A nanobody against YoeB, edit by edit

The surface this nanobody covered was a mostly helical patch of the putative mRNA interferase YoeB, where nonpolar side chains lay among charged ones, next to a strand. All structures and binding outcomes here came from computer prediction, and none from measurement.

The target sequence was: MYTLYYTHDAKKDFKKIIKSNHKEICLQLLDLITQNPFQTPPPYKKLLGEHVGMYSRRINIQHRLFYEVDEKNKRIKILRMWNHYYDN

The starting binder was: DVQLVESGGGLVQPGGSLRLSCAASGRTGSLKAMGWFRQAPGKEREFIGAIFIGLEATYYALSEKGRFTISRDNSKNTLYLQMNSLRPEDTAVYYCAASRRLSLDFPGGYDYWGQGTLVTVSS

Folding the sequences together gives this model.
Amino acid sequence: MYTLYYTHDAKKDFKKIIKSNHKEICLQLLDLITQNPFQTPPPYKKLLGEHVGMYSRRINIQHRLFYEVDEKNKRIKILRMWNHYYDN
Amino acid sequence: DVQLVESGGGLVQPGGSLRLSCAASGRTGSLKAMGWFRQAPGKEREFIGAIFIGLEATYYALSEKGRFTISRDNSKNTLYLQMNSLRPEDTAVYYCAASRRLSLDFPGGYDYWGQGTLVTVSS
Repeated sequence: MYTLYYTHDAKKDFKKIIKSNHKEICLQLLDLITQNPFQTPPPYKKLLGEHVGMYSRRINIQHRLFYEVDEKNKRIKILRMWNHYYDN
Repeated sequence: DVQLVESGGGLVQPGGSLRLSCAASGRTGSLKAMGWFRQAPGKEREFIGAIFIGLEATYYALSEKGRFTISRDNSKNTLYLQMNSLRPEDTAVYYCAASRRLSLDFPGGYDYWGQGTLVTVSS
């Protein structure tokens, strides 16, 4: 079981998510990655290039959950949960 | 392994204010959410709102009109419910709840419950 922690940007994004139609899927994904950040299904992407070390999960067509995993210390850093600019 | 104890309930006149407290003890480091529910006689338990630990965000039931404010003191592991402009319809047992998950608005999503504190609003 992992410990989640959140960047400032993630906290700002969450304030938008909680008021949206997508709050339930976002909360479910956060709970899911807490147990196993690599759980499939649902699918995840391991990002490459300038975002190497990041993972992405789909919230909806517009929004993604981005995170990093410290497997050694069982910690997950939540980076963003509103945009999908990093999907490249 | 987590205990929740509510306090601050009592008798208050219509239009009055009351602040409820919920002290959390035990293995509180695993908690991801804390919230308030209430149950009036003969009714189902009703979600009031919750705070997401670590996200510094609160969420209120859509039926709330801004009379209630939820806050949390990290240093004391204490959740508060500030209730203003109280009405007789607010008479209920108020429950604190906590979860190891990011559960929101239904009782089954919460792992730990307090015993409840009675609030009576009467002229």

Numbering ran sequentially along each chain, without an antibody scheme. The binder met the target mainly through two loops: CDR2, including positions 52 to 59, and CDR3, including positions 101 to 107. Each candidate was made from the best design so far, the incumbent, and compared with it.

The first candidate was L102F+L104T, in CDR3. L102 had rested against target L27 and L30, with a backbone hydrogen bond to D31, while L104 had no steady partner. With these edits, the binder was predicted to grip the target far better. F102 kept the old contacts and also packed against target L4 and D31, whereas T104 made no lasting contact. The larger ring probably filled nonpolar space more fully, although this pair alone could not assign the credit. The candidate became the incumbent.

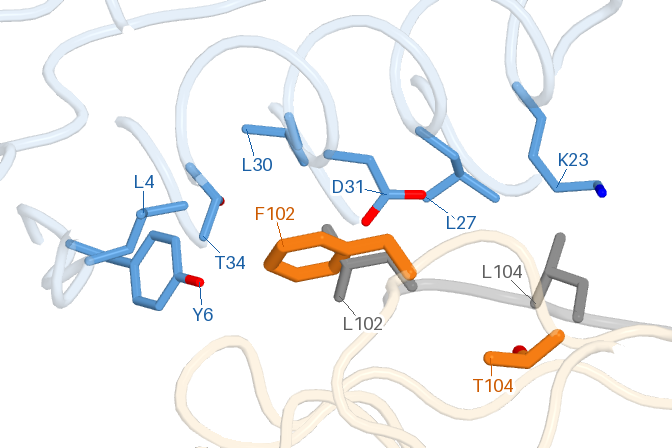
L102F+L104T near target L4, L27, L30 and D31, with old side chains gray, new ones orange and target residues blue. Throughout, dashed lines are the polar contacts of just the one model drawn; the text follows the consensus of the predictions, so the two can differ.

Next came R101N+F102L. R101 had leaned on target D31, and F102 on L4, L27, L30 and D31. The binder's modelled grip was greatly loosened by the alteration. N101 still met D31, but L102 gave up its packing with target L4 and D31, and a salt bridge gained between binder E56 and target K11 did not compensate. Losing the ring was a plausible cause, as was removing a positive charge beside an aspartate.

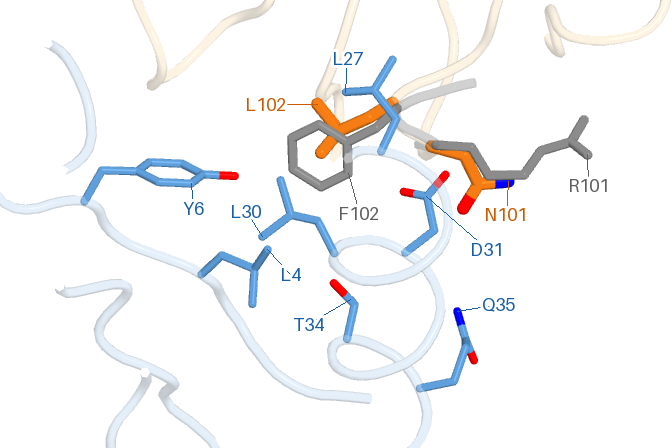
R101N+F102L beside target L4, L27, L30 and D31.

T104L restored leucine where threonine had made no steady contact. It was a predicted gain for binding, and was carried forward. L104 now lay against target K23, E24 and L27, probably covering their nonpolar portions. Binder D105 no longer sat near the like-charged target E24, though binder S103 lost its hydrogen bonds to D31. This incumbent differed from the start only by L102F, which tied the earlier gain to phenylalanine.

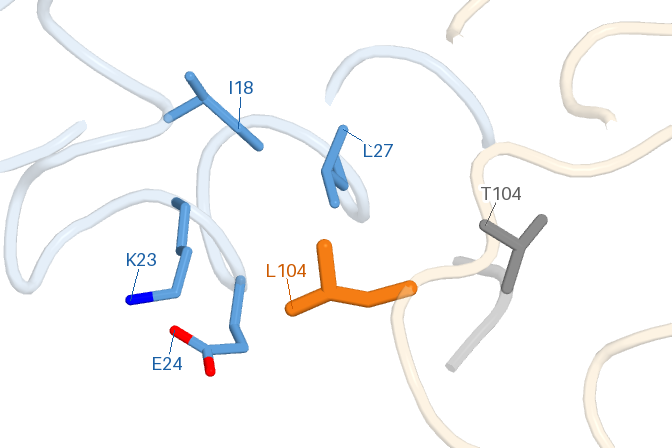
T104L beside target I18, K23, E24 and L27.

L55I+L104F replaced two leucines, the first against target Y6 and F14, the second against K23, E24 and L27. The prediction flagged this candidate as probably far looser than the incumbent. I55 kept its partners, but F104 retained only L27. The ring may have fitted this helix poorly, though either edit could have contributed.

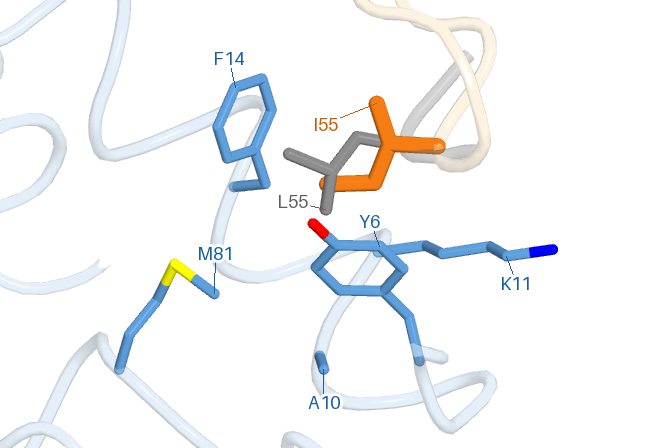
L55I among target Y6, K11 and F14.

F102P+P107T changed the ring lying on target L4, L27, L30 and D31, along with a proline that had no steady contact. Under these edits, computed binding was much worse. P102 reached only L30 and D31, and T107 stayed out of contact. The backbone hydrogen bond to D31 vanished, perhaps because proline has no amide hydrogen to donate and restricts a loop's shape.

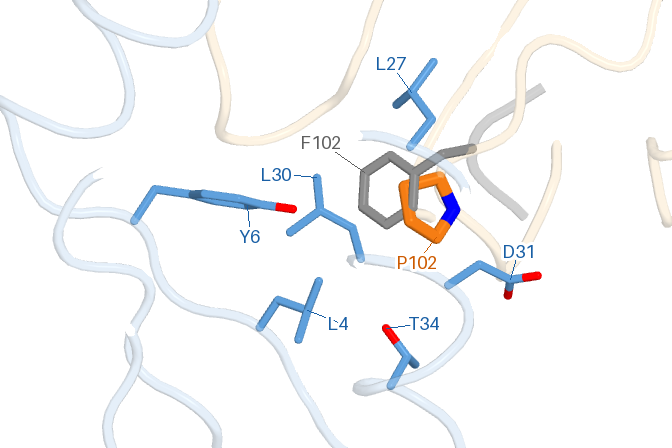
F102P near target L4, L27, L30 and D31.

In CDR2, G54N+Y59G replaced a glycine that grazed target Y6 and K11 and a tyrosine that lay on I18 and K23. According to the prediction, this made the binder far worse at holding the target. N54 packed against Y6, but G59 only brushed I18, and binder L104 lost target L27. Stripping away the tyrosine probably cost useful packing, though its effect was not isolated.

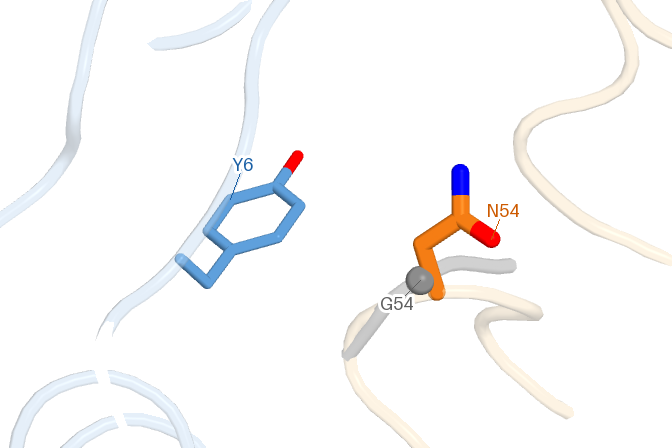
G54N next to target Y6.

Y59R+F102W exchanged the tyrosine on target I18 and K23 and the phenylalanine on L4, L27, L30 and D31. With this pair, the binder was expected to grip far less well. It could not be placed reliably on the target, so there were no new contacts to explain the result.

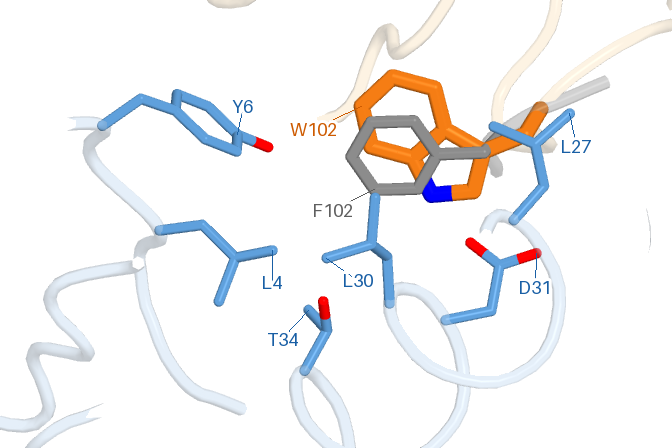
F102W with target L4, Y6, L27 and L30.

A57K+R101G altered the binder where A57 touched target F14 and R101 touched D31. Its predicted grip was thereby much weakened, and its position became uncertain. A long, charged lysine might have suited the space by F14 badly, or glycine might have made CDR3 too flexible.

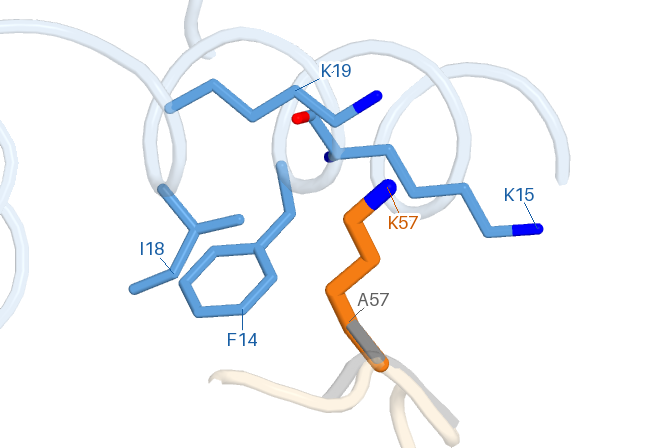
A57K, laid onto the earlier design's pose, near target F14, K15 and I18.

L55T put threonine in place of the leucine against target Y6 and F14. It was a large predicted loss for binding. No trustworthy arrangement of the complex emerged, but this edit stood alone, suggesting that a short, polar side chain served those aromatic neighbours poorly.

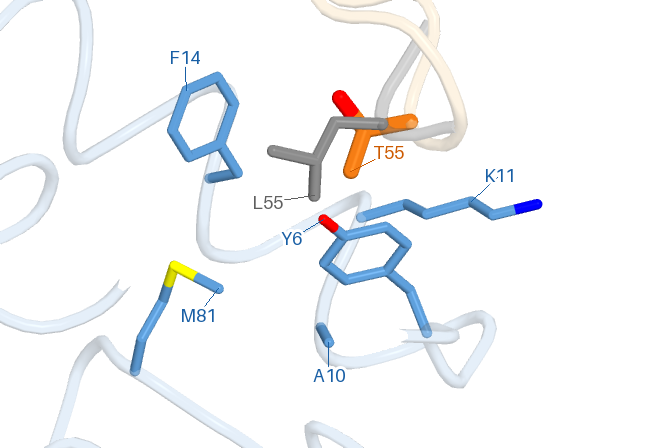
L55T, overlaid on the earlier design's pose, beside target Y6, K11 and F14.

A33T+A57T followed. A33, in CDR1, had no stable contact, and A57 sat against target F14. Under these edits, modelled binding was better, and both entered the incumbent. T33 remained off the target, T57 still met F14, and binder L55 now also reached target K11. A small adjustment of CDR2 seemed possible, but the contacts did not reveal which threonine mattered.

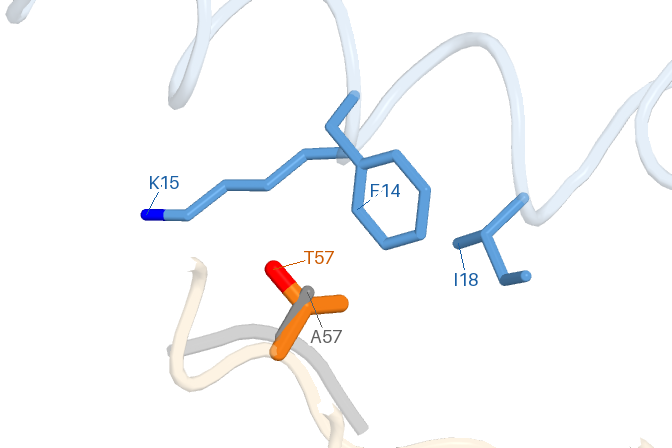
A57T beside target F14, K15 and I18.

F52V+Y59F trimmed two CDR2 side chains. F52 had spanned target F14, I18 and L27, and Y59 had covered I18 and K23. By the prediction, this left the binder much worse at holding the target, with no dependable placement. Valine may have been too small to span that nonpolar patch, though the missing tyrosine hydroxyl could also have mattered.

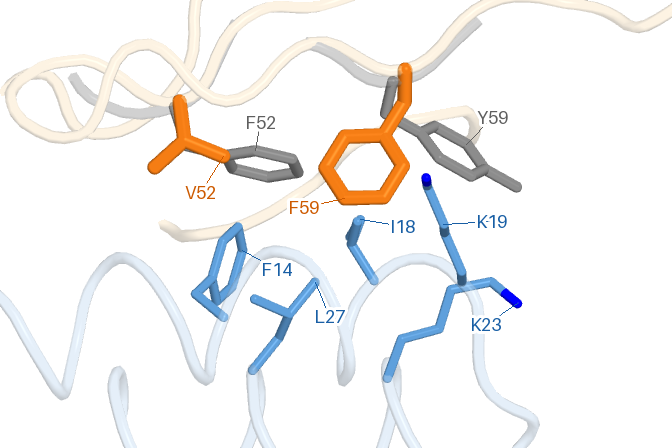
F52V+Y59F, set on the earlier design's pose, with target F14, I18, K23 and L27.

R101K+F102W returned to the arginine on target D31 and the phenylalanine on L4, L27, L30 and D31. With these edits, the computed grip was far poorer. K101 hardly reached D31, W102 traded target L4 for Y6, and binder L55 lost target K11. Tryptophan was perhaps too bulky to sit as phenylalanine had, while lysine kept arginine's charge without its packing.

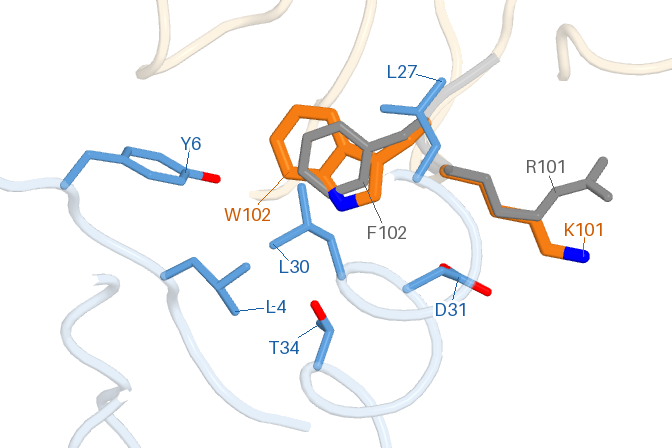
R101K+F102W near target L4, Y6, L30 and D31.

L55F+E56G altered the leucine on target Y6, K11 and F14, and a glutamate that by then had no steady partner. The predicted grip stayed about as it was, and the incumbent was retained. F55 added target L30 and M81 to its neighbours, while G56 made no lasting contact. Wider contact thus brought no evident benefit, unless the two edits offset each other.

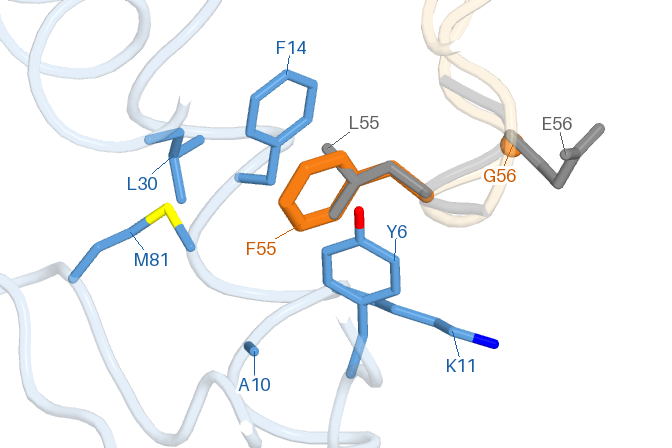
L55F+E56G among target Y6, K11, F14, L30 and M81.

L55V+L104W shortened the side chain on target Y6, K11 and F14 and enlarged the one on K23, E24 and L27. This pair was flagged in the prediction as probably much looser than the incumbent. Both new residues kept the same partners, so the contacts did not explain the loss.

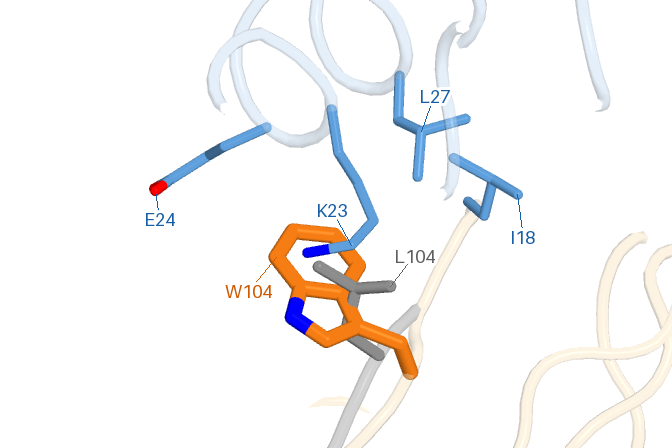
L104W beside target I18, K23, E24 and L27.

L55Q+F102M brought flexible side chains to the leucine's site on target Y6, K11 and F14 and the phenylalanine's on L4, L27, L30 and D31. Under this pair, predicted binding was far worse, and the binder's placement was unresolved. Glutamine's polarity, the missing ring, or both might have been responsible.

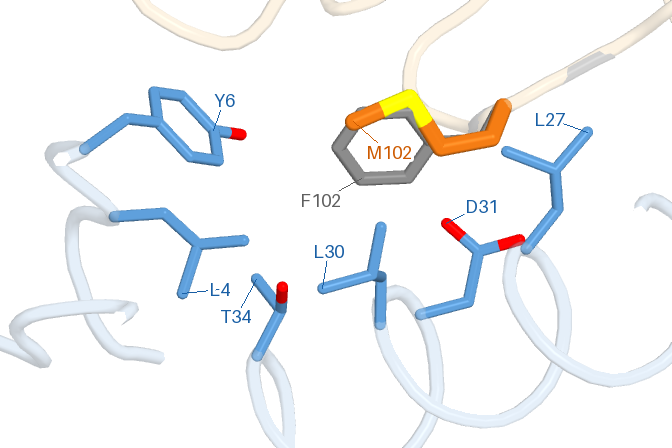
F102M, superimposed on the earlier design's pose, near target L4, L27 and L30.

G54Y+F102Y introduced two tyrosines. G54 had skimmed target Y6 and K11, and F102 had covered L4, L27, L30 and D31. According to the prediction, the binder held the target far less well. Y54 packed against Y6, and Y102 hydrogen-bonded to Y6 but lost L4. Binder E56 gained a salt bridge to target K11 and a backbone hydrogen bond to K15, while binder L55 lost K11. The new polar bonds apparently could not make up for disturbed packing.

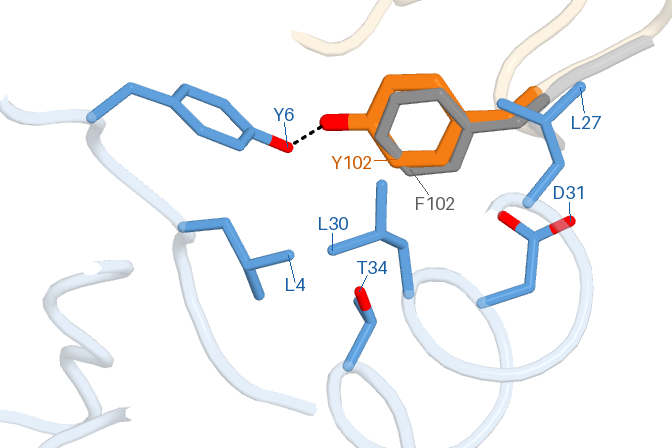
F102Y with target L4, Y6, L27, L30 and D31.

Y59V+L104V shortened the tyrosine on target I18 and K23 and the leucine on K23, E24 and L27. With two valines, the binder was predicted to grip far worse. V59 kept only I18, and V104 just grazed L27. Target K11 gained a salt bridge with binder E56 but lost touch with L55. Both valines seemed too short to reach target K23.

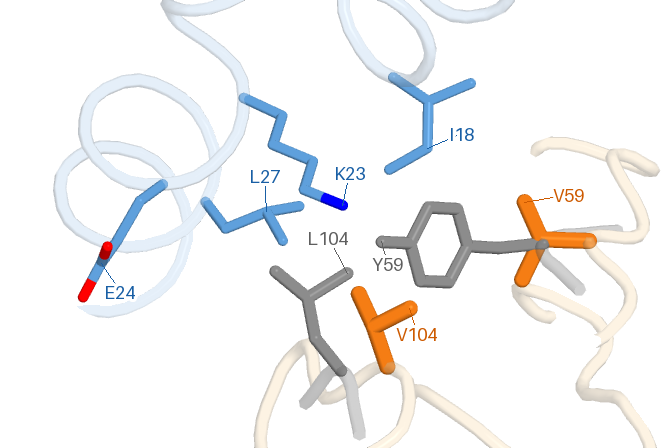
Y59V+L104V beside target I18, K23, E24 and L27.

L55I on its own altered the leucine against target Y6, K11 and F14. The modelled grip was thereby loosened, although I55 met the same residues. Since isoleucine is the same size but branches nearer the backbone, shape was the likely reason. The loss was smaller than with L55I+L104F, hinting that L104F had carried its own cost, albeit on an earlier incumbent.

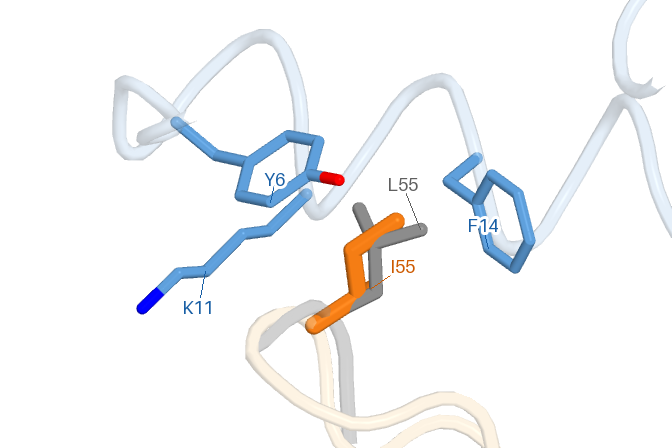
L55I against target Y6, K11 and F14.

The best design overall was the start with A33T+A57T+L102F. It was predicted to bind far better than the start, through a confidently modelled interface.

Its sequence was: DVQLVESGGGLVQPGGSLRLSCAASGRTGSLKTMGWFRQAPGKEREFIGAIFIGLETTYYALSEKGRFTISRDNSKNTLYLQMNSLRPEDTAVYYCAASRRFSLDFPGGYDYWGQGTLVTVSS

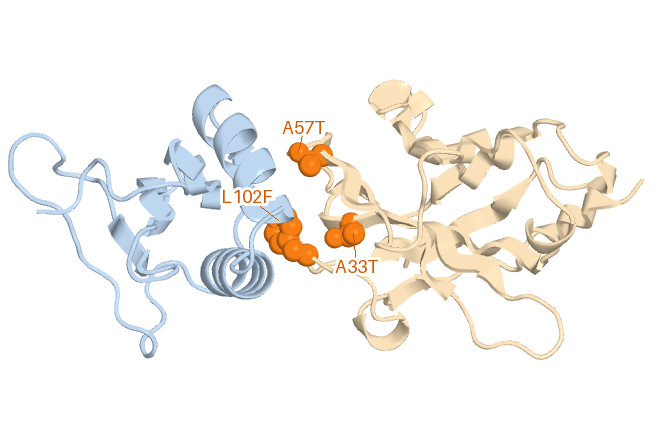
The whole final complex, with the target pale blue, the binder pale orange and side chains that differ from the start as orange spheres.

What the predictions favored on this target was closely fitted nonpolar packing. In CDR3, that meant phenylalanine at 102, reaching target L4, L27 and L30 while its backbone bonded to D31, and leucine at 104, against K23, E24 and L27. In CDR2, it meant leucine at 55, against target Y6, K11 and F14, with phenylalanine tolerated there alongside E56G. The predictions also favored keeping the binder's aromatic F52 and Y59 around target I18, its R101 beside target D31, and threonines at 33 and 57, although that evidence came only from paired edits.

They disfavored side chains that branch next to the backbone at 55, and threonine at 104. Every candidate that replaced F102 or put a larger ring at 104 also fared far worse, always with a second edit present. Added bulk or an extra salt bridge was no guarantee of better predicted binding, which seemed to depend more on how well each side chain's shape fitted its site.